Engineer: The target is a HIRAN domain-containing protein from Finegoldia magna.

Target sequence: MGILSDIVGNKKELWEANLFVNLCPLEIEYAFKKSGGKRHNTIDSKYIEVKKEPNNKYDPRAVAIYAYNVKIGYFYQEDRDEYLLLKNLENPYIVISENDYSENKYRAKFRVTYRSKKKVK

Starting nanobody, numbered sequentially along the chain: QVQLVESGGGLVQAGGSLRLSCAASGYTFSSYNSGWYRQAPGKERELVAGILGDGSIMYYADSVKGRFTISRDNAKNTVYLQMNSLKPEDTAVYYCAAHGIYPPRTLYWGQGTQVTVSS

The two are predicted to dock like this:
């Protein structure tokens, strides 16, 4: 895959990133219900905001994810580092899934497409 | 040692009121988000109301909107749940929980307080 992209040269291609969210347990319940309250819910890009927190006293590199104007979590460190490398982002959305067998009732992934000459990670 | 202690539960007639308190100790209370959960026999524990560390209210379950009010007093390290217009369906063990701000996760649970609403 990467070898073919290198041979084709400098043309930008469309890639997809799937980034995990370290959830705020109270706030995710709100987002789950507002997005439909089903086993799998999709939150459309117009309801999503991603904010860097340079003044976060626990981690100045923290990147928070908002849904419906409520902070629902942060990227995990590895996913945050990937997100910060992405450019020309298109059509972000969040998938919330209900866990049947975990103390963590919910799981969320931030999905986005981006245009780049090479895939990021 | 970190502790959350609920109080204020009891037996009350339908239509009555109760005020639950959750006293927190052993951590920086204002840095944590808090919630009240409840669990009726044979049912899963559910979030009833949530409040952020800064005092803004985040969540009410549809079944309690307009009847329950969550609040917090950071000077007393206490979260409250004012329960009005109680119904038999509100009968449950009520638990206080506190969540971290960063990284987020459920850190602490209380032991629960029984609320029983008779017809």
């Amino acid at each position: 895959m990467g070898i073919l992209s290198d041979i084709v040269g400098n043309k930008k291609e469309l890639w997809e990133a799937n980034l995990f969210v370290n959830l705020c347990p109270l706030e995710i319940e709100y987002a789950f219900k507002k997005s439909g309250g089903k086993r799998h819910n999709t939150i459309d890009s117009k309801y999503i905001e991603v904010k860097k927190e340079p003044n976060n006293k626990y981690d100045p590199r923290a990147v928070a994810i908002y849904a419906y104007n409520v902070k629902i979590g942060y990227f995990y460190q590895e996913d945050r580092d990937e997100y910060l490398l992405l450019k020309n982002l298109e059509n972000p959305y969040i998938v919330i899934s209900e866990n049947d067998y975990s103390e963590n009732k919910y799981r969320a992934k931030f999905r986005v497409t981006y245009r780049s000459k090479k895939k990021v990670k | 040692q970190v502790q959350l202690v609920e109080s204020g539960g009891g037996l009350v007639q339908a239509g009555g009121s109760l005020r639950l308190s959750c006293a927190a100790s052993g951590y920086t209370f204002s840095s944590y988000n808090s919630g009240w959960y409840r669990q009726a026999p044979g049912k899963e524990r559910e979030l009833v109301a949530g409040i952020l560390g800064d005092g803004s209210i985040m969540y009410y379950a549809d079944s309690v909107k307009g009847r329950f009010t969550i609040s917090r007093d950071n000077a007393k390290n206490t979260v409250y749940l004012q329960m009005n217009s109680l119904k038999p369906e509100d009968t449950a063990v009520y638990y206080c929980a506190a969540h971290g701000i960063y990284p987020p996760r459920t850190l602490y649970w209380g032991q629960g307080t029984q609320v029983t609403v008779s017809s």

Analyst: All structures and binding outcomes here are computed predictions, not measurements.

Engineer: The first step is I101V, in the binder's CDR3. What happens?

Analyst: Predicted affinity increases, and Val101 enters the working design. Isoleucine and the smaller valine both only graze target Tyr74, so the contacts don't explain the gain.

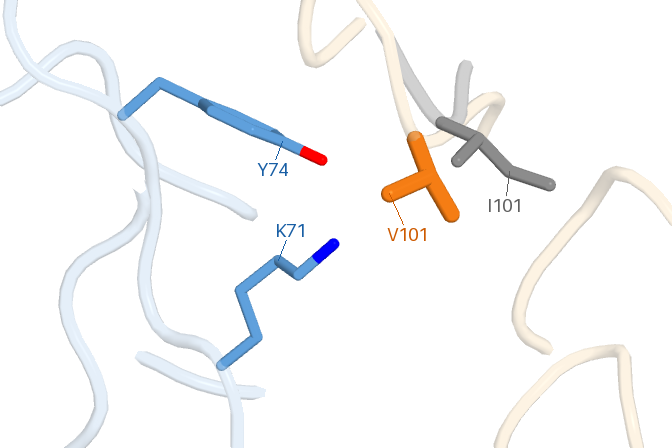
I101V beside target Lys71 and Tyr74, with the old side chain gray, the new one orange and target residues blue. Throughout, dashed lines are the polar contacts of just the one model drawn; the text follows the consensus of the predictions, so the two can differ.

Engineer: What about P104I, in the same loop?

Analyst: The modelled interface deteriorates sharply. Proline nestles against target Asn22, Leu23, Cys24 and Tyr74, whereas isoleucine just brushes Leu23. The pose shifts, and binder Tyr102 loses target Ala62. Proline's compact ring probably both fits this patch and shapes the loop.

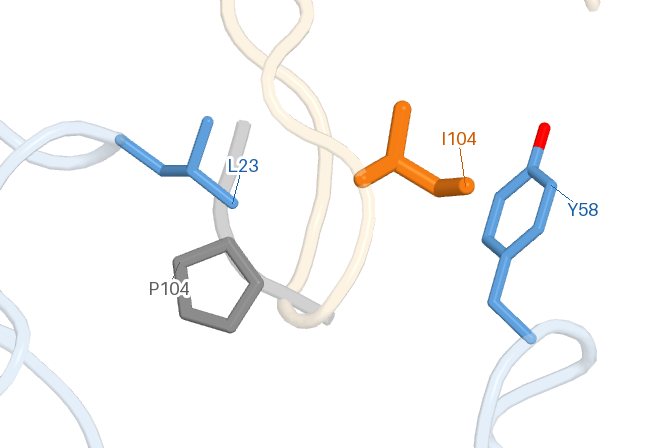
P104I with target Leu23 and Tyr58, the old binder overlaid on the new pose.

Engineer: How does N33L in CDR1 fare?

Analyst: It is predicted to be very harmful. Asparagine hydrogen-bonds to target Glu27, and with leucine no reliable binding arrangement emerges. Leucine is similar in size but cannot donate that bond, which is a likely cause.

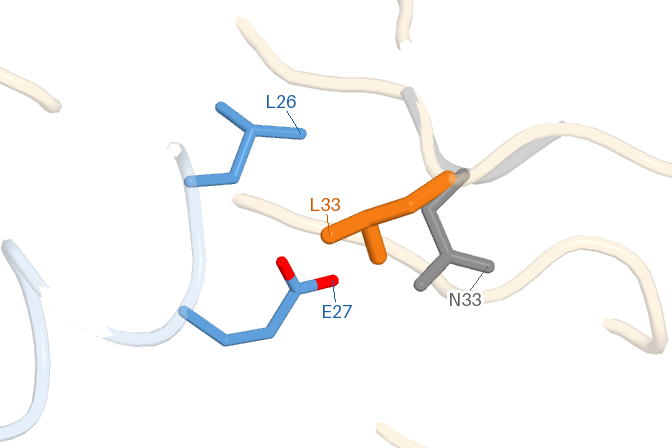
N33L overlaid on the earlier pose, with target Leu26 and Glu27.

Engineer: And H99L with P104W, both in CDR3?

Analyst: The pair is expected to reduce affinity greatly. Binder His99 lies against target Cys24, Pro25 and Leu26 and hydrogen-bonds to Glu27, while the proline covers the adjoining patch. The variant has no dependable pose, and neither mutation can be singled out.

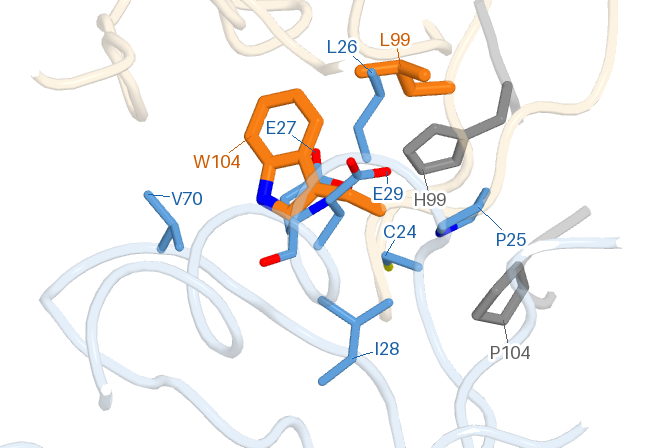
H99L and P104W on the earlier pose, with target residues including Cys24, Pro25, Leu26 and Glu27.

Engineer: What does Y59R do in CDR2?

Analyst: Predicted binding is much reduced. Tyrosine rests against target Glu27, Tyr30 and Val70, but the arginine variant cannot be placed with confidence. A flexible, charged chain seems a poor substitute for the ring, even near a glutamate.

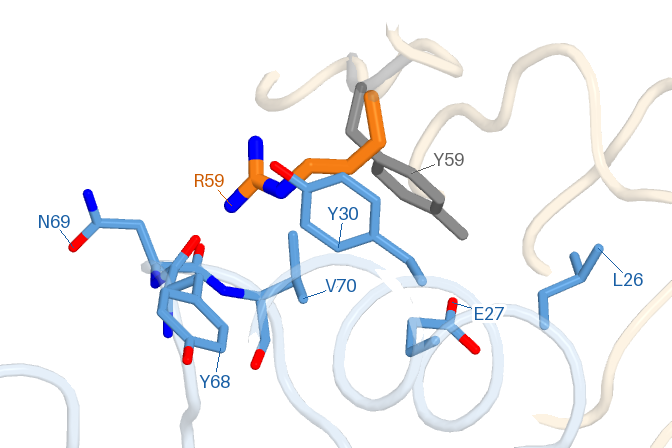
Y59R on the earlier pose, with target residues including Glu27, Tyr30 and Val70.

Engineer: Suppose I57R in CDR2 comes with P104V.

Analyst: Predicted affinity decreases steeply. Binder Ile57 only skims target Asn69 and Val70, and arginine forms a salt bridge with target Glu27, but in a different pose. Valine loses the proline's contacts and merely grazes target Phe20. A new salt bridge need not mean a better interface.

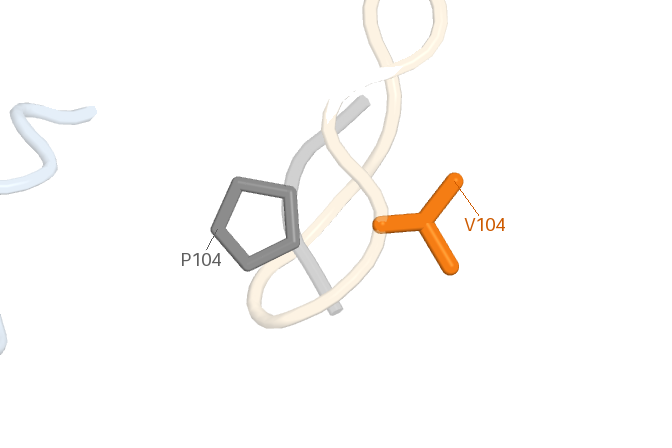
P104V, the old binder overlaid on the new pose, with no target residue near enough to draw.

Engineer: What about P103N and P104N together in CDR3?

Analyst: The modelled interface deteriorates severely, leaving no trustworthy pose. Binder Pro103 lightly touches target Asn22, and its neighbour packs closely there. Replacing both prolines may loosen the loop, though this step cannot separate their effects.

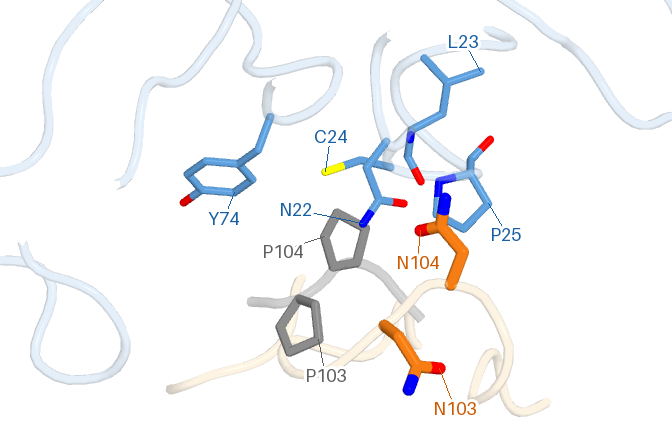
P103N and P104N on the earlier pose, with target Asn22 through Pro25 and Tyr74.

Engineer: How about G35L, in CDR1?

Analyst: It is expected to reduce affinity substantially. Glycine makes only glancing contact with target Leu26, and the leucine variant finds no convincing placement. There may be no room for a large side chain.

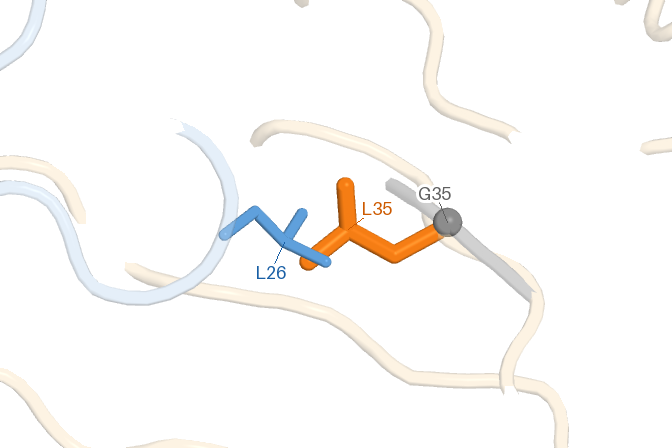
G35L on the earlier pose, with target Leu26.

Engineer: And G35K at the same position?

Analyst: That too is predicted to be very harmful, again without a reliable pose. Since hydrophobic and charged replacements fare alike, bulk near target Leu26 is the likelier problem.

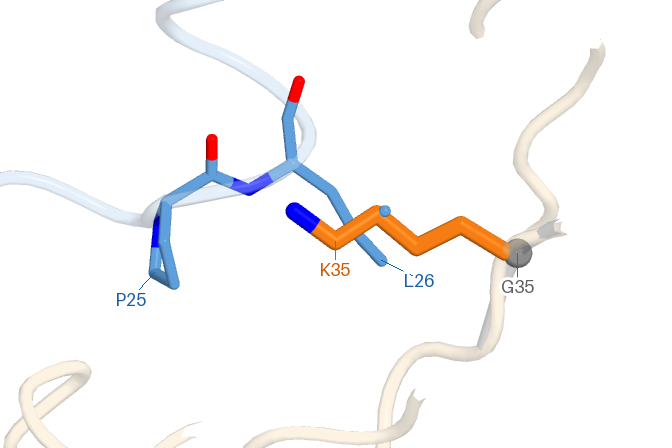
G35K on the earlier pose, with target Pro25 and Leu26.

Engineer: What does P103L do on its own?

Analyst: Predicted binding is greatly reduced. Where proline brushes target Asn22, leucine packs against target Tyr58. However, binder Tyr102, while gaining target Asn56, loses its hydrogen bond to Asp59 and its packing with Asp59 and Ala62. The proline probably helps position that tyrosine.

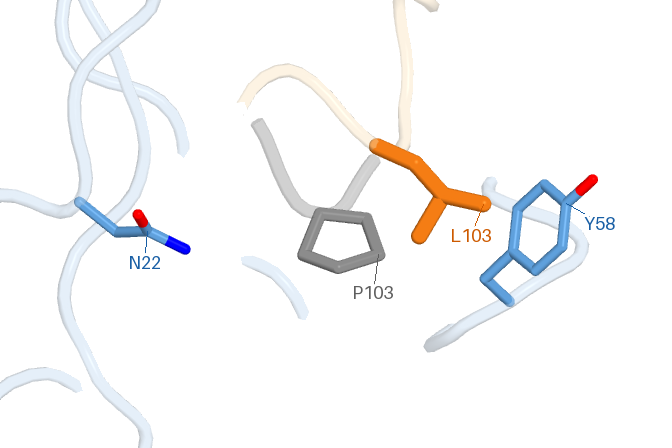
P103L with target Asn22 and Tyr58.

Engineer: The next step combines H99L and R105L in CDR3. What is the result?

Analyst: Predicted affinity decreases markedly, and no credible pose emerges. Binder Arg105 only skims target Pro25, so losing the histidine's packing and its bond to target Glu27 is a plausible cause, but neither mutation is isolated.

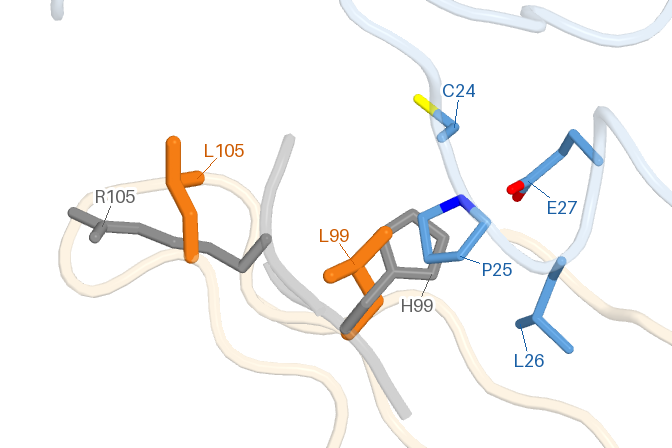
H99L and R105L on the earlier pose, with target Cys24 through Glu27.

Engineer: And H99T alone?

Analyst: The modelled interface deteriorates badly. Threonine still meets target Pro25 and Leu26 but loses Cys24 and the hydrogen bond to Glu27. Although polar, it is probably too short to span what histidine does.

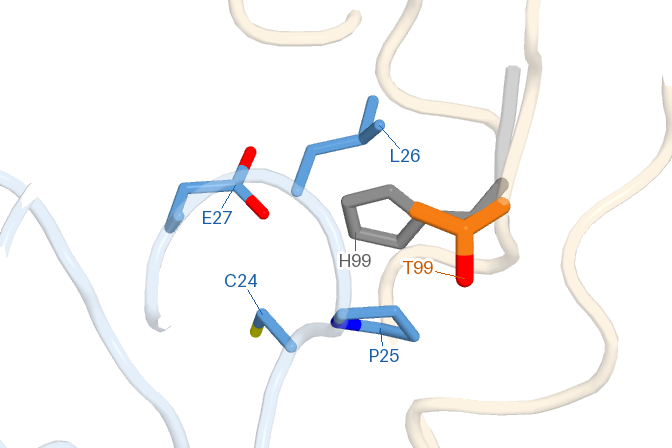
H99T with target Cys24, Pro25, Leu26 and Glu27.

Engineer: Back in CDR2, how does Y59V fare?

Analyst: It is expected to reduce affinity greatly. The tyrosine's packing with target Glu27, Tyr30 and Val70 gives way to no lasting contact. The pose shifts, and binder Leu47 loses its packing with target Glu29. Hydrophobicity without the ring's reach appears insufficient.

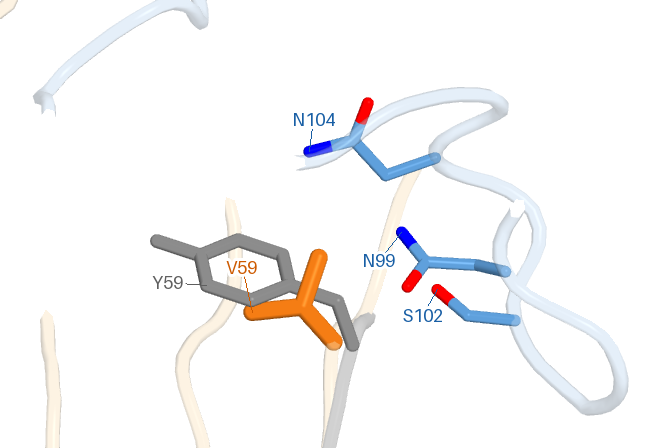
Y59V with target Asn99, Ser102 and Asn104, the old binder overlaid on the new pose.

Engineer: What happens with V101E and Y102R in CDR3?

Analyst: Together they are predicted to be very harmful. Valine grazes target Tyr74, while tyrosine sits among target Tyr58, Asp59, Ala62 and Tyr74, hydrogen-bonding to Asp59. Neither replacement holds a contact. Binder Arg105 picks up target Tyr74, but binder Pro104 loses target Asn22, Leu23 and Cys24. The two mutations' shares are unknown.

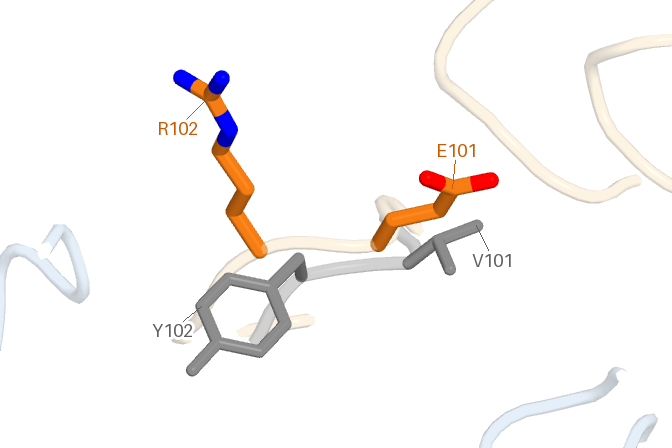
V101E and Y102R, the old binder overlaid on the new pose, with no target residue near enough to draw.

Engineer: And L107Q, further along CDR3?

Analyst: Predicted binding is strongly reduced. Leucine covers target Pro25 and Leu26, whereas glutamine makes no consistent contact, suggesting this patch needs a nonpolar partner. Binder Lys65 also comes near target Lys33, which may add repulsion.

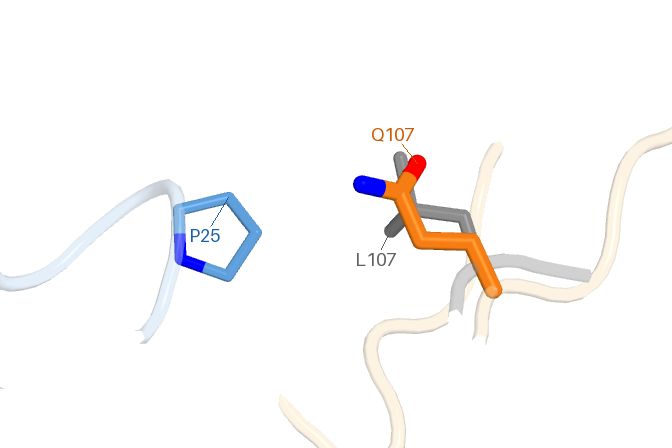
L107Q with target Pro25, the old binder overlaid on the new pose.

Engineer: What about P104L with T106F in that loop?

Analyst: Predicted affinity decreases sharply, and the variant has no dependable placement. Binder Thr106 just brushes target Pro25, while the proline fits against target Asn22 through Cys24 and Tyr74. The loss resembles other Pro104 replacements, though the bulky phenylalanine could contribute.

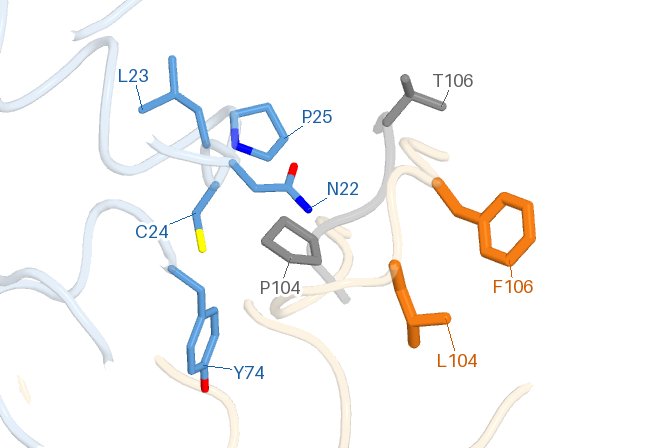
P104L and T106F on the earlier pose, with target Asn22 through Pro25 and Tyr74.

Engineer: How do L52V in CDR2 and T106S in CDR3 fare together?

Analyst: The modelled interface improves, and both join the working design. Valine gives up leucine's faint contact with target Glu27. Serine keeps threonine's light touch on target Pro25 and also grazes target Asn104. Both side chains shrink, but these marginal contacts don't explain the gain, and neither mutation can take sole credit.

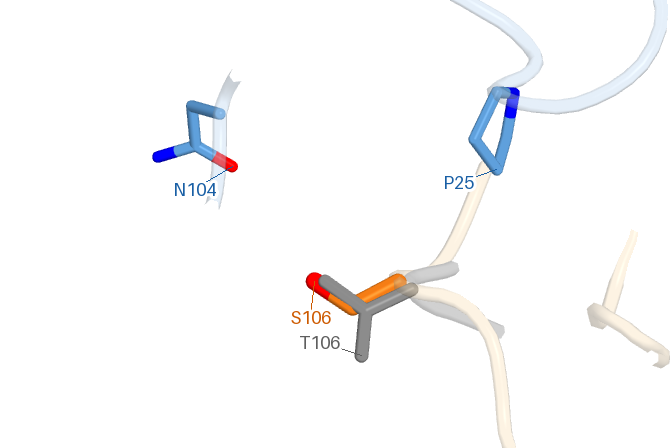
T106S with target Pro25 and Asn104.

Engineer: On that design, what does Y59F do?

Analyst: Predicted binding is essentially unchanged, so the working design keeps Tyr59. Phenylalanine loses the hydrogen bond to target Glu27 but still packs against Glu27, Tyr30 and Val70, and adds Leu26. Alongside the arginine and valine results, this suggests the ring matters more than the hydroxyl.

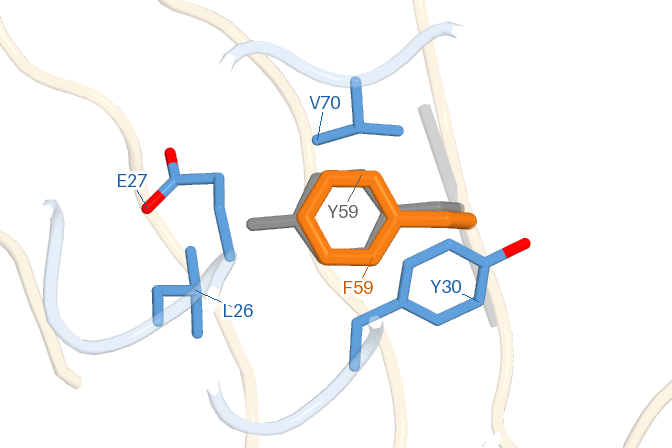
Y59F with target Leu26, Glu27, Tyr30 and Val70.

Engineer: Which design is best overall?

Analyst: The one carrying I101V, L52V and T106S. Its predicted binding is much improved over the start, and its interface is modelled with confidence.

Final sequence: QVQLVESGGGLVQAGGSLRLSCAASGYTFSSYNSGWYRQAPGKERELVAGIVGDGSIMYYADSVKGRFTISRDNAKNTVYLQMNSLKPEDTAVYYCAAHGVYPPRSLYWGQGTQVTVSS

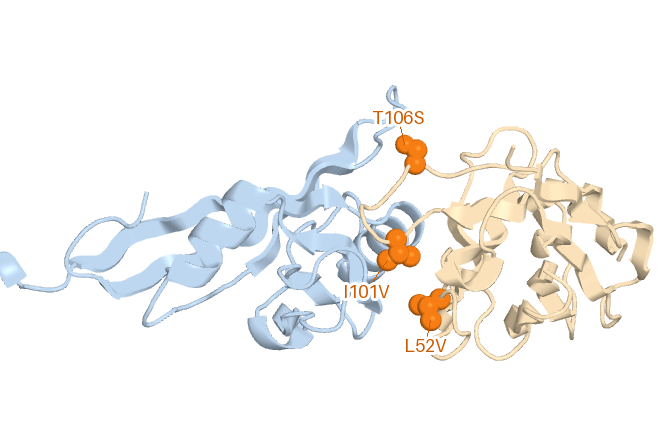
The whole final complex, with the target pale blue, the binder pale orange and the side chains changed by L52V, I101V and T106S as orange spheres.

Engineer: What does this target want from a binder?

Analyst: The predictions favor nonpolar cover for target Pro25 and Leu26, as binder Leu107 provides, and hydrogen-bond donors for target Glu27, notably binder Asn33 and His99. Binder position 59 needs an aromatic ring, tyrosine or phenylalanine, against target Tyr30 and Val70. In CDR3, they favor Pro104 against target Asn22 through Cys24, and Tyr102 reaching target Asp59, probably supported by binder Pro103. Framework Tyr37 and Leu47 also contact the target helix around Glu29, though no step varies them.

Things to avoid in the binder are bulk at Gly35, replacing either CDR3 proline, and trading well-packed rings or Leu107 for shorter, charged or more polar side chains. The predicted gains come from modestly smaller, chemically similar residues at lightly touching positions, with the main contacts left intact.